# Mutating a minibinder against an Acidobacteriota coiled coil domain-containing protein

The target was a coiled coil domain-containing protein from Acidobacteriota.

Target sequence: MFEKRKAYESNLEAQLAMWKADIDVLRAKAGRAEVSAKVQYDKTIDSLERTHAEAGQRLHSLQEAGDETWESLKTGTEKAWTELRDLFHHSRGKH

Starting minibinder: SEEERRLYRPPSPALIESSLNLAEEEAKHPSGGAISRMLEQNADQIEAKARLLDEEARREAARAARRIRRLLRQA

Co-folded model of the target and the binder:
């Protein structure tokens, strides 16, 4: 139980770190884009950053939670990760 | 160039390692499928991201994805 909770939280943290690096790549591409494409990049980046920040707050709450609270927070956390993953999936087709 | 070095990053070793660890824990105590679904998605992401990198990164990602999926079948 406890080892699985630690592994789960570490996995979520690694996913956030991967997505943060992906946002950094998008920012670099936006910096090289023509003006017309830059607007779309900026819109995508803003959406990804907002959703990424929300996911980070949920992970922090999950990591601080006691065992009973942890179970209740897990479902909302998983929904936030699914949403963020879907956003990155859509953004990949735009480059 | 420095920008190219930033763009050619391999998949996070932490994601691969933590996915393998979580898959091992899920195999010990299976839990309804949510974790297995997340790990399958992780394996897909590891492979998809490697398509944007070099051939060595692609082979590494494929090996990691196979290991993750193999562990999940044991659950």
């Amino acid at each position: 139980m406890f080892e699985k909770r630690k592994a789960y939280e570490s996995n979520l943290e690694a996913q956030l770190a991967m997505w943060k690096a992906d946002i950094d790549v998008l920012r670099a591409k936006a910096g090289r884009a023509e003006v017309s494409a830059k607007v779309q990049y900026d819109k995508t980046i803003d959406s990804l950053e907002r959703t990424h920040a929300e996911a980070g707050q949920r992970l922090h709450s999950l990591q601080e939670a006691g065992d009973e609270t942890w179970e209740s927070l897990k479902t909302g956390t998983e929904k936030a990760w699914t949403e963020l993953r879907d956003l990155f999936h859509h953004s990949r087709g735009k480059h | 160039s420095e920008e190219e070095r930033r763009l050619y990053r391999p998949p996070s070793p932490a994601l691969i390692e933590s996915s393998l660890n979580l898959a091992e824990e899920e195999a010990k105590h299976p839990s309804g499928g949510a974790i297995s679904r997340m790990l399958e998605q992780n394996a897909d992401q590891i492979e998809a991201k490697a398509r944007l990198l070099d051939e060595e990164a692609r082979r590494e990602a494929a090996r990691a994805a196979r290991r993750i999926r193999r562990l999940l079948r044991q659950a």

All structures and binding outcomes here were computational predictions, and none was measured.

## Along the binder's first helix

The first mutant was Leu22His. The binder's Leu22 had packed against the target's Ala7, Tyr8 and Asn11. The predicted consequence for complex formation was a large loss, so the starting design remained the running best. No reliable pose emerged for the histidine mutant. A polar, flat imidazole was probably a poor substitute for leucine against a methyl group and an aromatic ring.

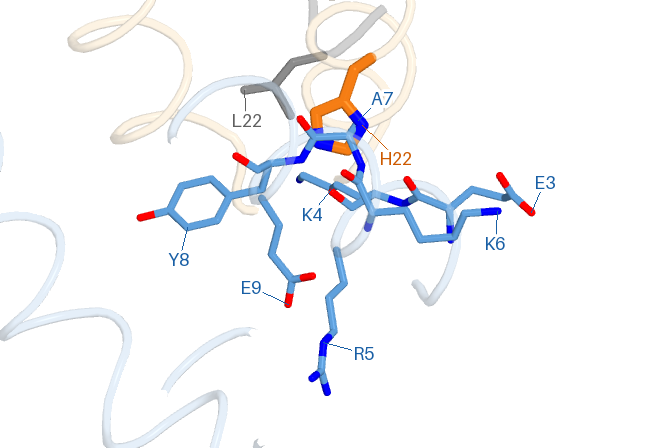
Leu22His laid onto the earlier pose near target residues Ala7 and Tyr8, with the old side chain gray, the new one orange and the target's residues blue. In every panel, a dashed line is a polar contact in that particular model; the discussion ignores those that don't recur across predictions.

Leu7Phe came together with Ala50Gly. Leu7 had rested on the target's Val25 and Lys29, while Ala50, in the second helix, had no consistent partner. This mutant was predicted to bind better and became the running best. Phe7 kept leucine's contacts and reached the target's Ala28 and Arg32, whereas Gly50 still made no steady contact. Elsewhere, the binder's Met38 picked up target Leu12, and its Gln45 packed on target Met18 instead of Arg85. The ring's wider coverage may have helped, but neither mutation could be credited alone.

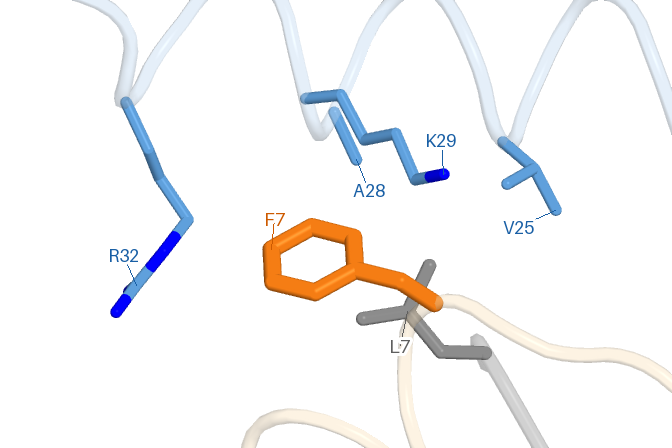
Leu7Phe with target residues Val25, Ala28, Lys29 and Arg32.

Next came Arg9Met with Glu26Asp. Arg9 had lain against the target's Ala21 and Val25, and Glu26 had formed a salt bridge with target Lys4. With the running best as the baseline, predicted affinity stayed about level, and the pair was not kept. Met9 touched only Ala21, and the recently gained packing of binder Met38 and Gln45 disappeared. Asp26 preserved the salt bridge, suggesting that a shorter acid could still serve Lys4.

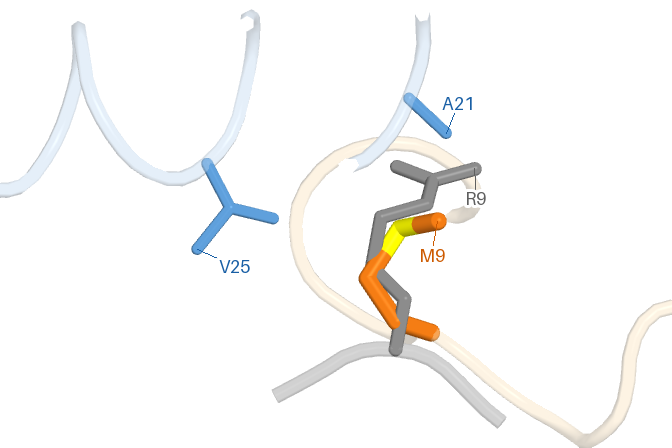
Arg9Met with target residues Ala21 and Val25.

Glu25Asp was paired with Glu26Ile. The binder's Glu25 had packed on target Lys4 while sitting near the like-charged target Glu3, and Glu26 had supplied the salt bridge to Lys4. The computed effect on complex formation was a large loss, and both were discarded. Asp25 still packed on Lys4, but Ile26 only grazed it. Removing the lysine's charge partner was a plausible cause, although the shorter side chain at 25 could also have contributed.

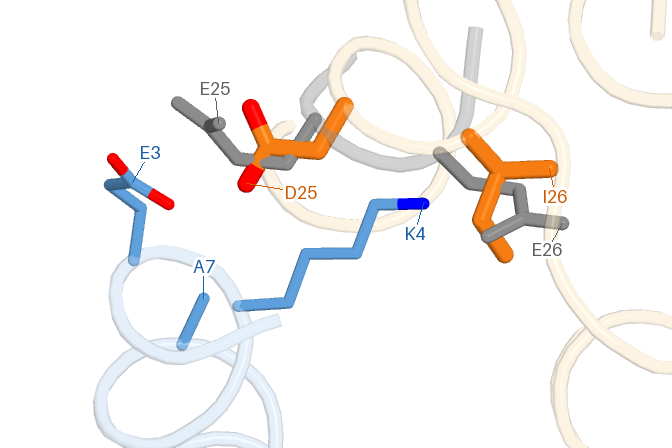
Glu25Asp and Glu26Ile with target residues Glu3, Lys4 and Ala7.

## Around the target's Asn11 and N-terminus

Asn42Tyr changed a residue in the binder's second helix that had hydrogen-bonded to target Asn11. The mutant was predicted to bind far worse and was dropped. Its placement on the target was too uncertain to read contacts from. I would infer that a large ring could not reproduce the short-range hydrogen bond of a compact amide, and may have crowded the helices apart.

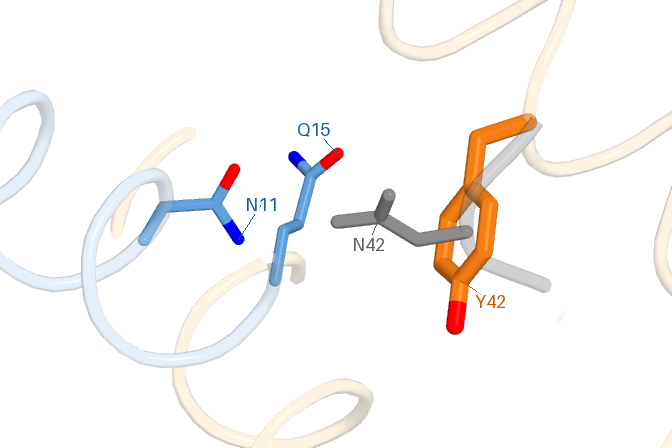
Asn42Tyr with target residues Asn11 and Gln15.

Glu25Tyr replaced the binder acid that lay on target Lys4, close to target Glu3. Relative to the running best, it raised predicted affinity and was carried forward. Tyr25 spread across the target's Met1, Glu3, Lys4 and Ala7. The swap likely helped in two ways: it removed a repulsion between carboxylates, and it laid a broad ring on the alanine and the hydrocarbon stems of the charged residues.

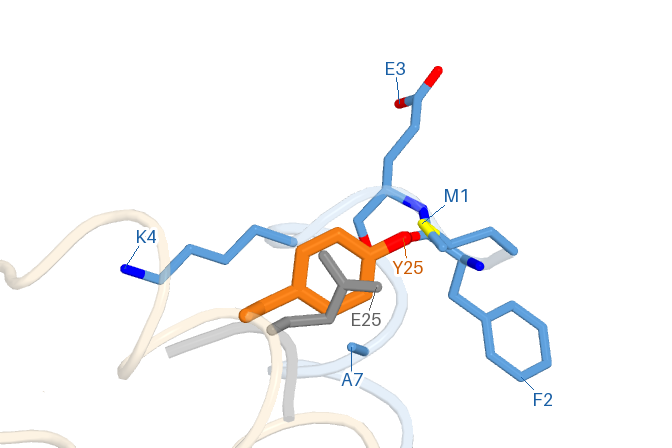
Glu25Tyr with target residues Met1, Phe2, Glu3, Lys4 and Ala7.

## From the target's Val25 patch to its Ala14

Phe7Lys altered the binder ring that at this stage covered the target's Val25, Ala28 and Arg32. It made no appreciable difference to predicted complex formation, so Phe7 stayed. Lys7 found no stable partner, and the salt bridge from binder Glu3 to target Arg32 went too. The binder's Asn42 lost a hydrogen bond to target Arg85 but gained packing on Gln15. That so much could change to so little effect suggested that this end of the interface carried little load.

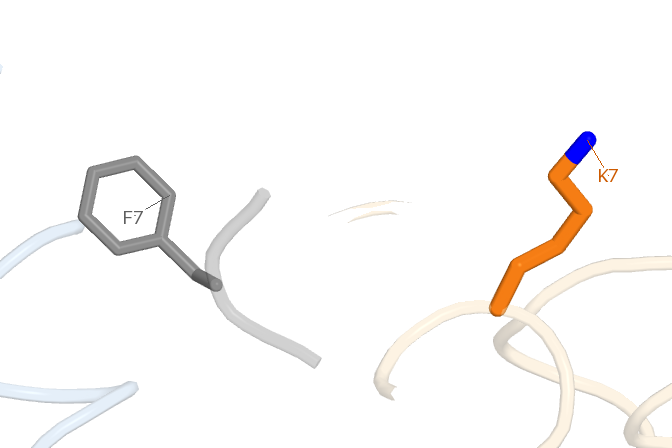
Phe7Lys, with the old binder laid onto the new pose and no target residue close enough to draw.

Ala14Phe enlarged a binder residue that had only brushed the target's own Ala14. This mutant was expected to bind far worse and was set aside. Phe14 did pack on that alanine, but the second helix lost contacts: binder Met38 with target Leu12, and the hydrogen bonds from binder Asn42 and Gln45 to target Arg85 and Gln15. The ring may have acted as a wedge, making a local contact while shifting the rest of the binder.

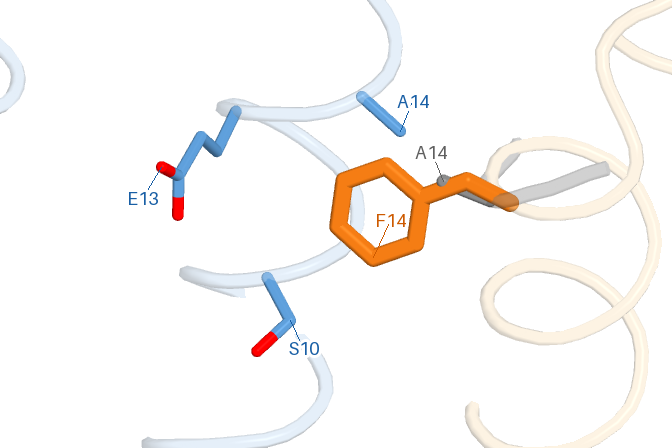
Ala14Phe with target residues Ser10, Glu13 and Ala14.

Ser12Leu changed a binder residue already lying against target Met18. Predicted affinity rose above that of the running best, and this mutant took its place. Leu12 packed on the same methionine, probably offering its nonpolar side chain a better partner than a small hydroxyl had. The nearby contacts also shifted. Binder Glu4 and Tyr8 gained target Val25 and Ala21, respectively, Phe7 traded target Ala28 and Arg32 for Asp24, and binder Leu15 left target Gln15.

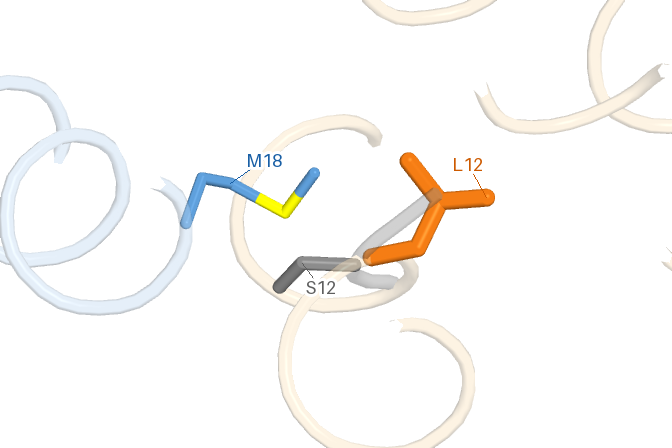
Ser12Leu with target residue Met18.

## Polar contacts across both binder helices

Ser18Tyr was combined with Glu26Leu. Ser18 had nestled against the target's Ser10 and Asn11, hydrogen-bonding to the latter, and Glu26 had paired with target Lys4. The modelled result for complex formation was a large loss, and neither was retained. The complex had no trustworthy pose. Tyrosine may have been too large for the serine's place, and leucine could not form a salt bridge, so either or both could have been responsible.

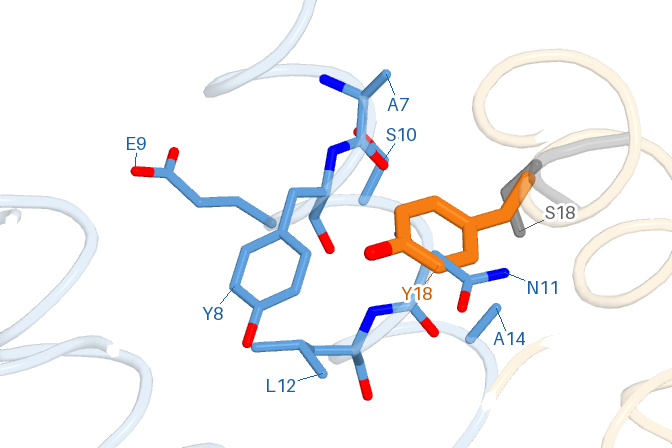
Ser18Tyr laid onto the earlier pose near target residues Ala7, Ser10, Asn11 and Ala14.

Ala14Pro arrived with Gln45Ala. The binder's Ala14 had made only glancing contact with target Ala14, and Gln45 had hydrogen-bonded to target Gln15. The mutant was predicted to bind neither better nor worse, leaving the running best unchanged. Pro14 remained at the fringe, apparently compact enough to fit where phenylalanine had not. Ala45 had no lasting contact, and binder Asn42 lost its bond to target Arg85. Binder Leu15, Met38 and Asn42 all closed in on target Gln15, perhaps compensating.

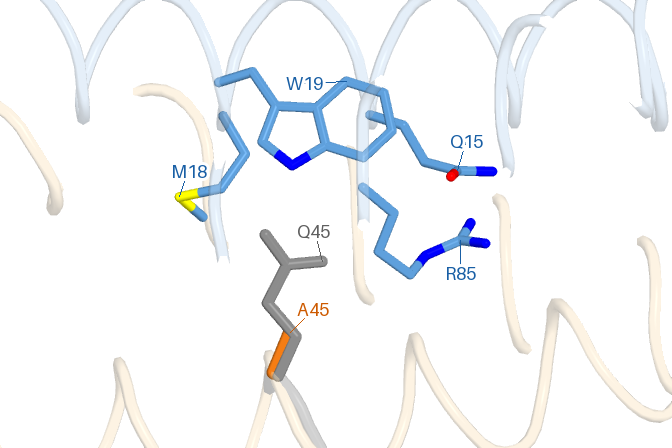
Gln45Ala with target residues Gln15, Met18, Trp19 and Arg85.

## The two ends of the first helix's contact strip

Tyr25Phe removed the hydroxyl from a binder residue that hydrogen-bonded to target Glu3 and packed on Glu3, Lys4 and Ala7. Against the running best, computed affinity held steady, and tyrosine was retained. Phe25 lost the hydrogen bond but kept all that packing. The useful features therefore seemed to be the ring and the absence of negative charge.

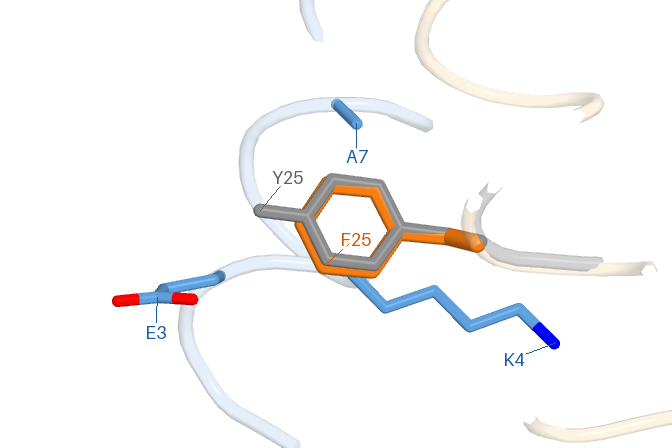
Tyr25Phe with target residues Glu3, Lys4 and Ala7.

Phe7Lys was then combined with Tyr25Glu. Phe7 had been lying on the target's Asp24 and Val25, and Tyr25 on its Glu3, Lys4 and Ala7. The predicted consequence for complex formation was a loss, so the pair was dropped. Lys7 again lacked a steady contact, and binder Glu3, Glu4 and Tyr8 let go of target Arg32, Val25 and Ala21, respectively. Glu25 no longer reached Ala7 and brought back the like-charge encounter with target Glu3. Position 25 was the likelier cause, since Phe7Lys alone had been neutral, though that was before Leu12 was present.

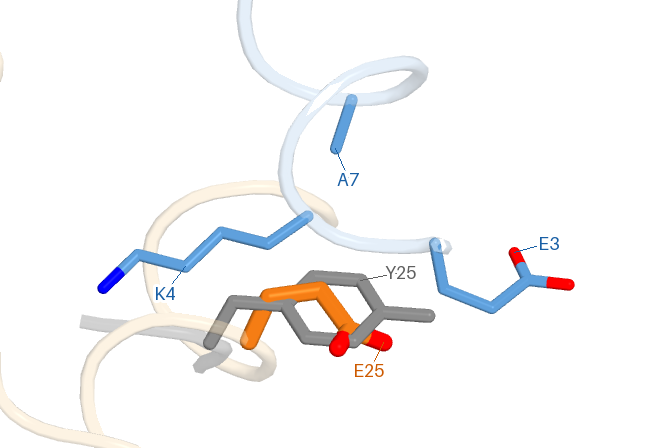
Tyr25Glu with target residues Glu3, Lys4 and Ala7.

Phe7Met exchanged the binder's ring over target Asp24 and Val25 for a flexible nonpolar chain. This mutant was expected to bind about equally well and was not adopted. Met7 kept those contacts and added target Ala21, while binder Glu3 reached target Ala28. With phenylalanine, methionine and lysine all performing similarly, position 7 looked permissive, which cautioned against attributing the Leu7Phe and Ala50Gly gain to the ring alone.

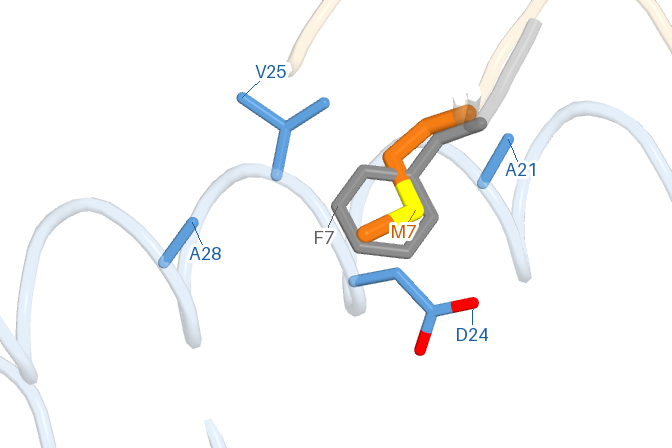
Phe7Met with target residues Ala21, Asp24, Val25 and Ala28.

## The binder's second helix

Asn42Lys replaced the binder amide that by now hydrogen-bonded to both Asn11 and Arg85 of the target. Compared with the running best, predicted affinity fell steeply, and Asn42 stayed. No convincing pose was found. Lysine is longer, cannot accept a hydrogen bond and would bring positive charge near Arg85. Taken with the tyrosine result, this suggested that the site needed asparagine's small size and hydrogen-bonding pattern.

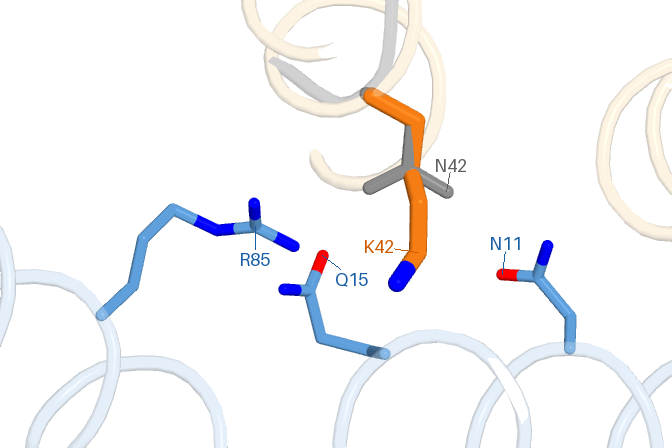
Asn42Lys laid onto the earlier pose near target residues Asn11, Gln15 and Arg85.

Gln45Ala, on its own, removed the binder side chain that hydrogen-bonded to target Gln15. Predicted complex formation was essentially unchanged, and the mutation was not kept. As in the double mutant with Pro14, Ala45 made no regular contact, binder Asn42 lost target Arg85, and binder Leu15, Met38 and Asn42 packed on target Gln15. Both lost hydrogen bonds thus appeared replaceable, pointing to target Asn11 as the more important partner of Asn42.

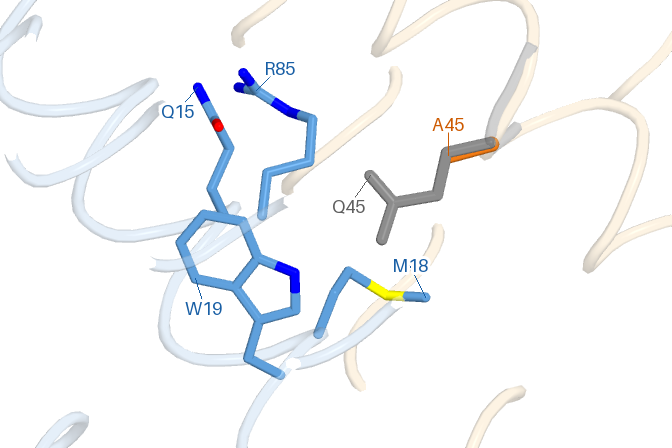
Gln45Ala with target residues Gln15, Met18, Trp19 and Arg85.

## What this target wants from a binder

The best design overall carried Leu7Phe, Ser12Leu, Glu25Tyr and Ala50Gly. It was predicted to bind far better than the starting design, with a confidently modelled interface.

Final minibinder: SEEERRFYRPPLPALIESSLNLAEYEAKHPSGGAISRMLEQNADQIEAKGRLLDEEARREAARAARRIRRLLRQA

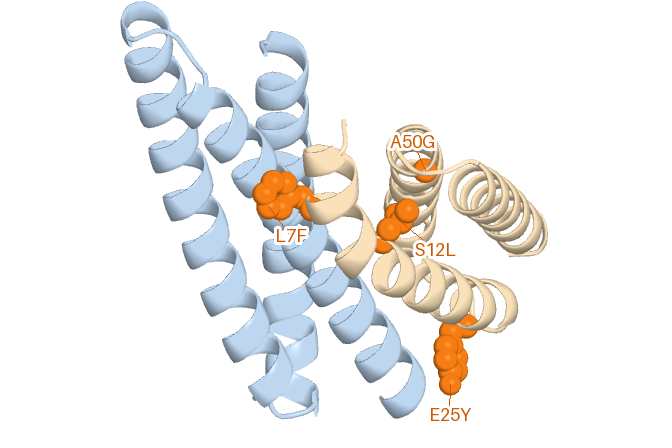
The whole final complex, with the target pale blue, the binder pale orange and the side chains that differ from the start as orange spheres.

The predictions favored a close-fitting core around the target's Ala7, Tyr8 and Asn11. On the binder, that meant leucine at 22 and asparagine at 42, and probably a small hydrogen-bonding residue at 18, although Ser18 was changed only as part of a pair. Binder Ser19 also bonded to target Asn11, and Ile35 and Met38 covered target Tyr8, but these were never varied.

On either side of the core, the predictions favored leucine at binder position 12 against target Met18, and an uncharged aromatic at 25, tyrosine or phenylalanine, across target Glu3, Lys4 and Ala7. They also pointed to an acid at 26 to pair with target Lys4, with the caveat that it was only removed in double mutants. Binder positions 7 and 45 tolerated the changes tried, and 14 accepted the compact alanine or proline.

The modelled outcomes argued against bulk at binder position 14, histidine at 22, a large or positive residue at 42 and negative charge at 25. With less certainty, they also argued against a ring at 18 or a nonpolar side chain at 26.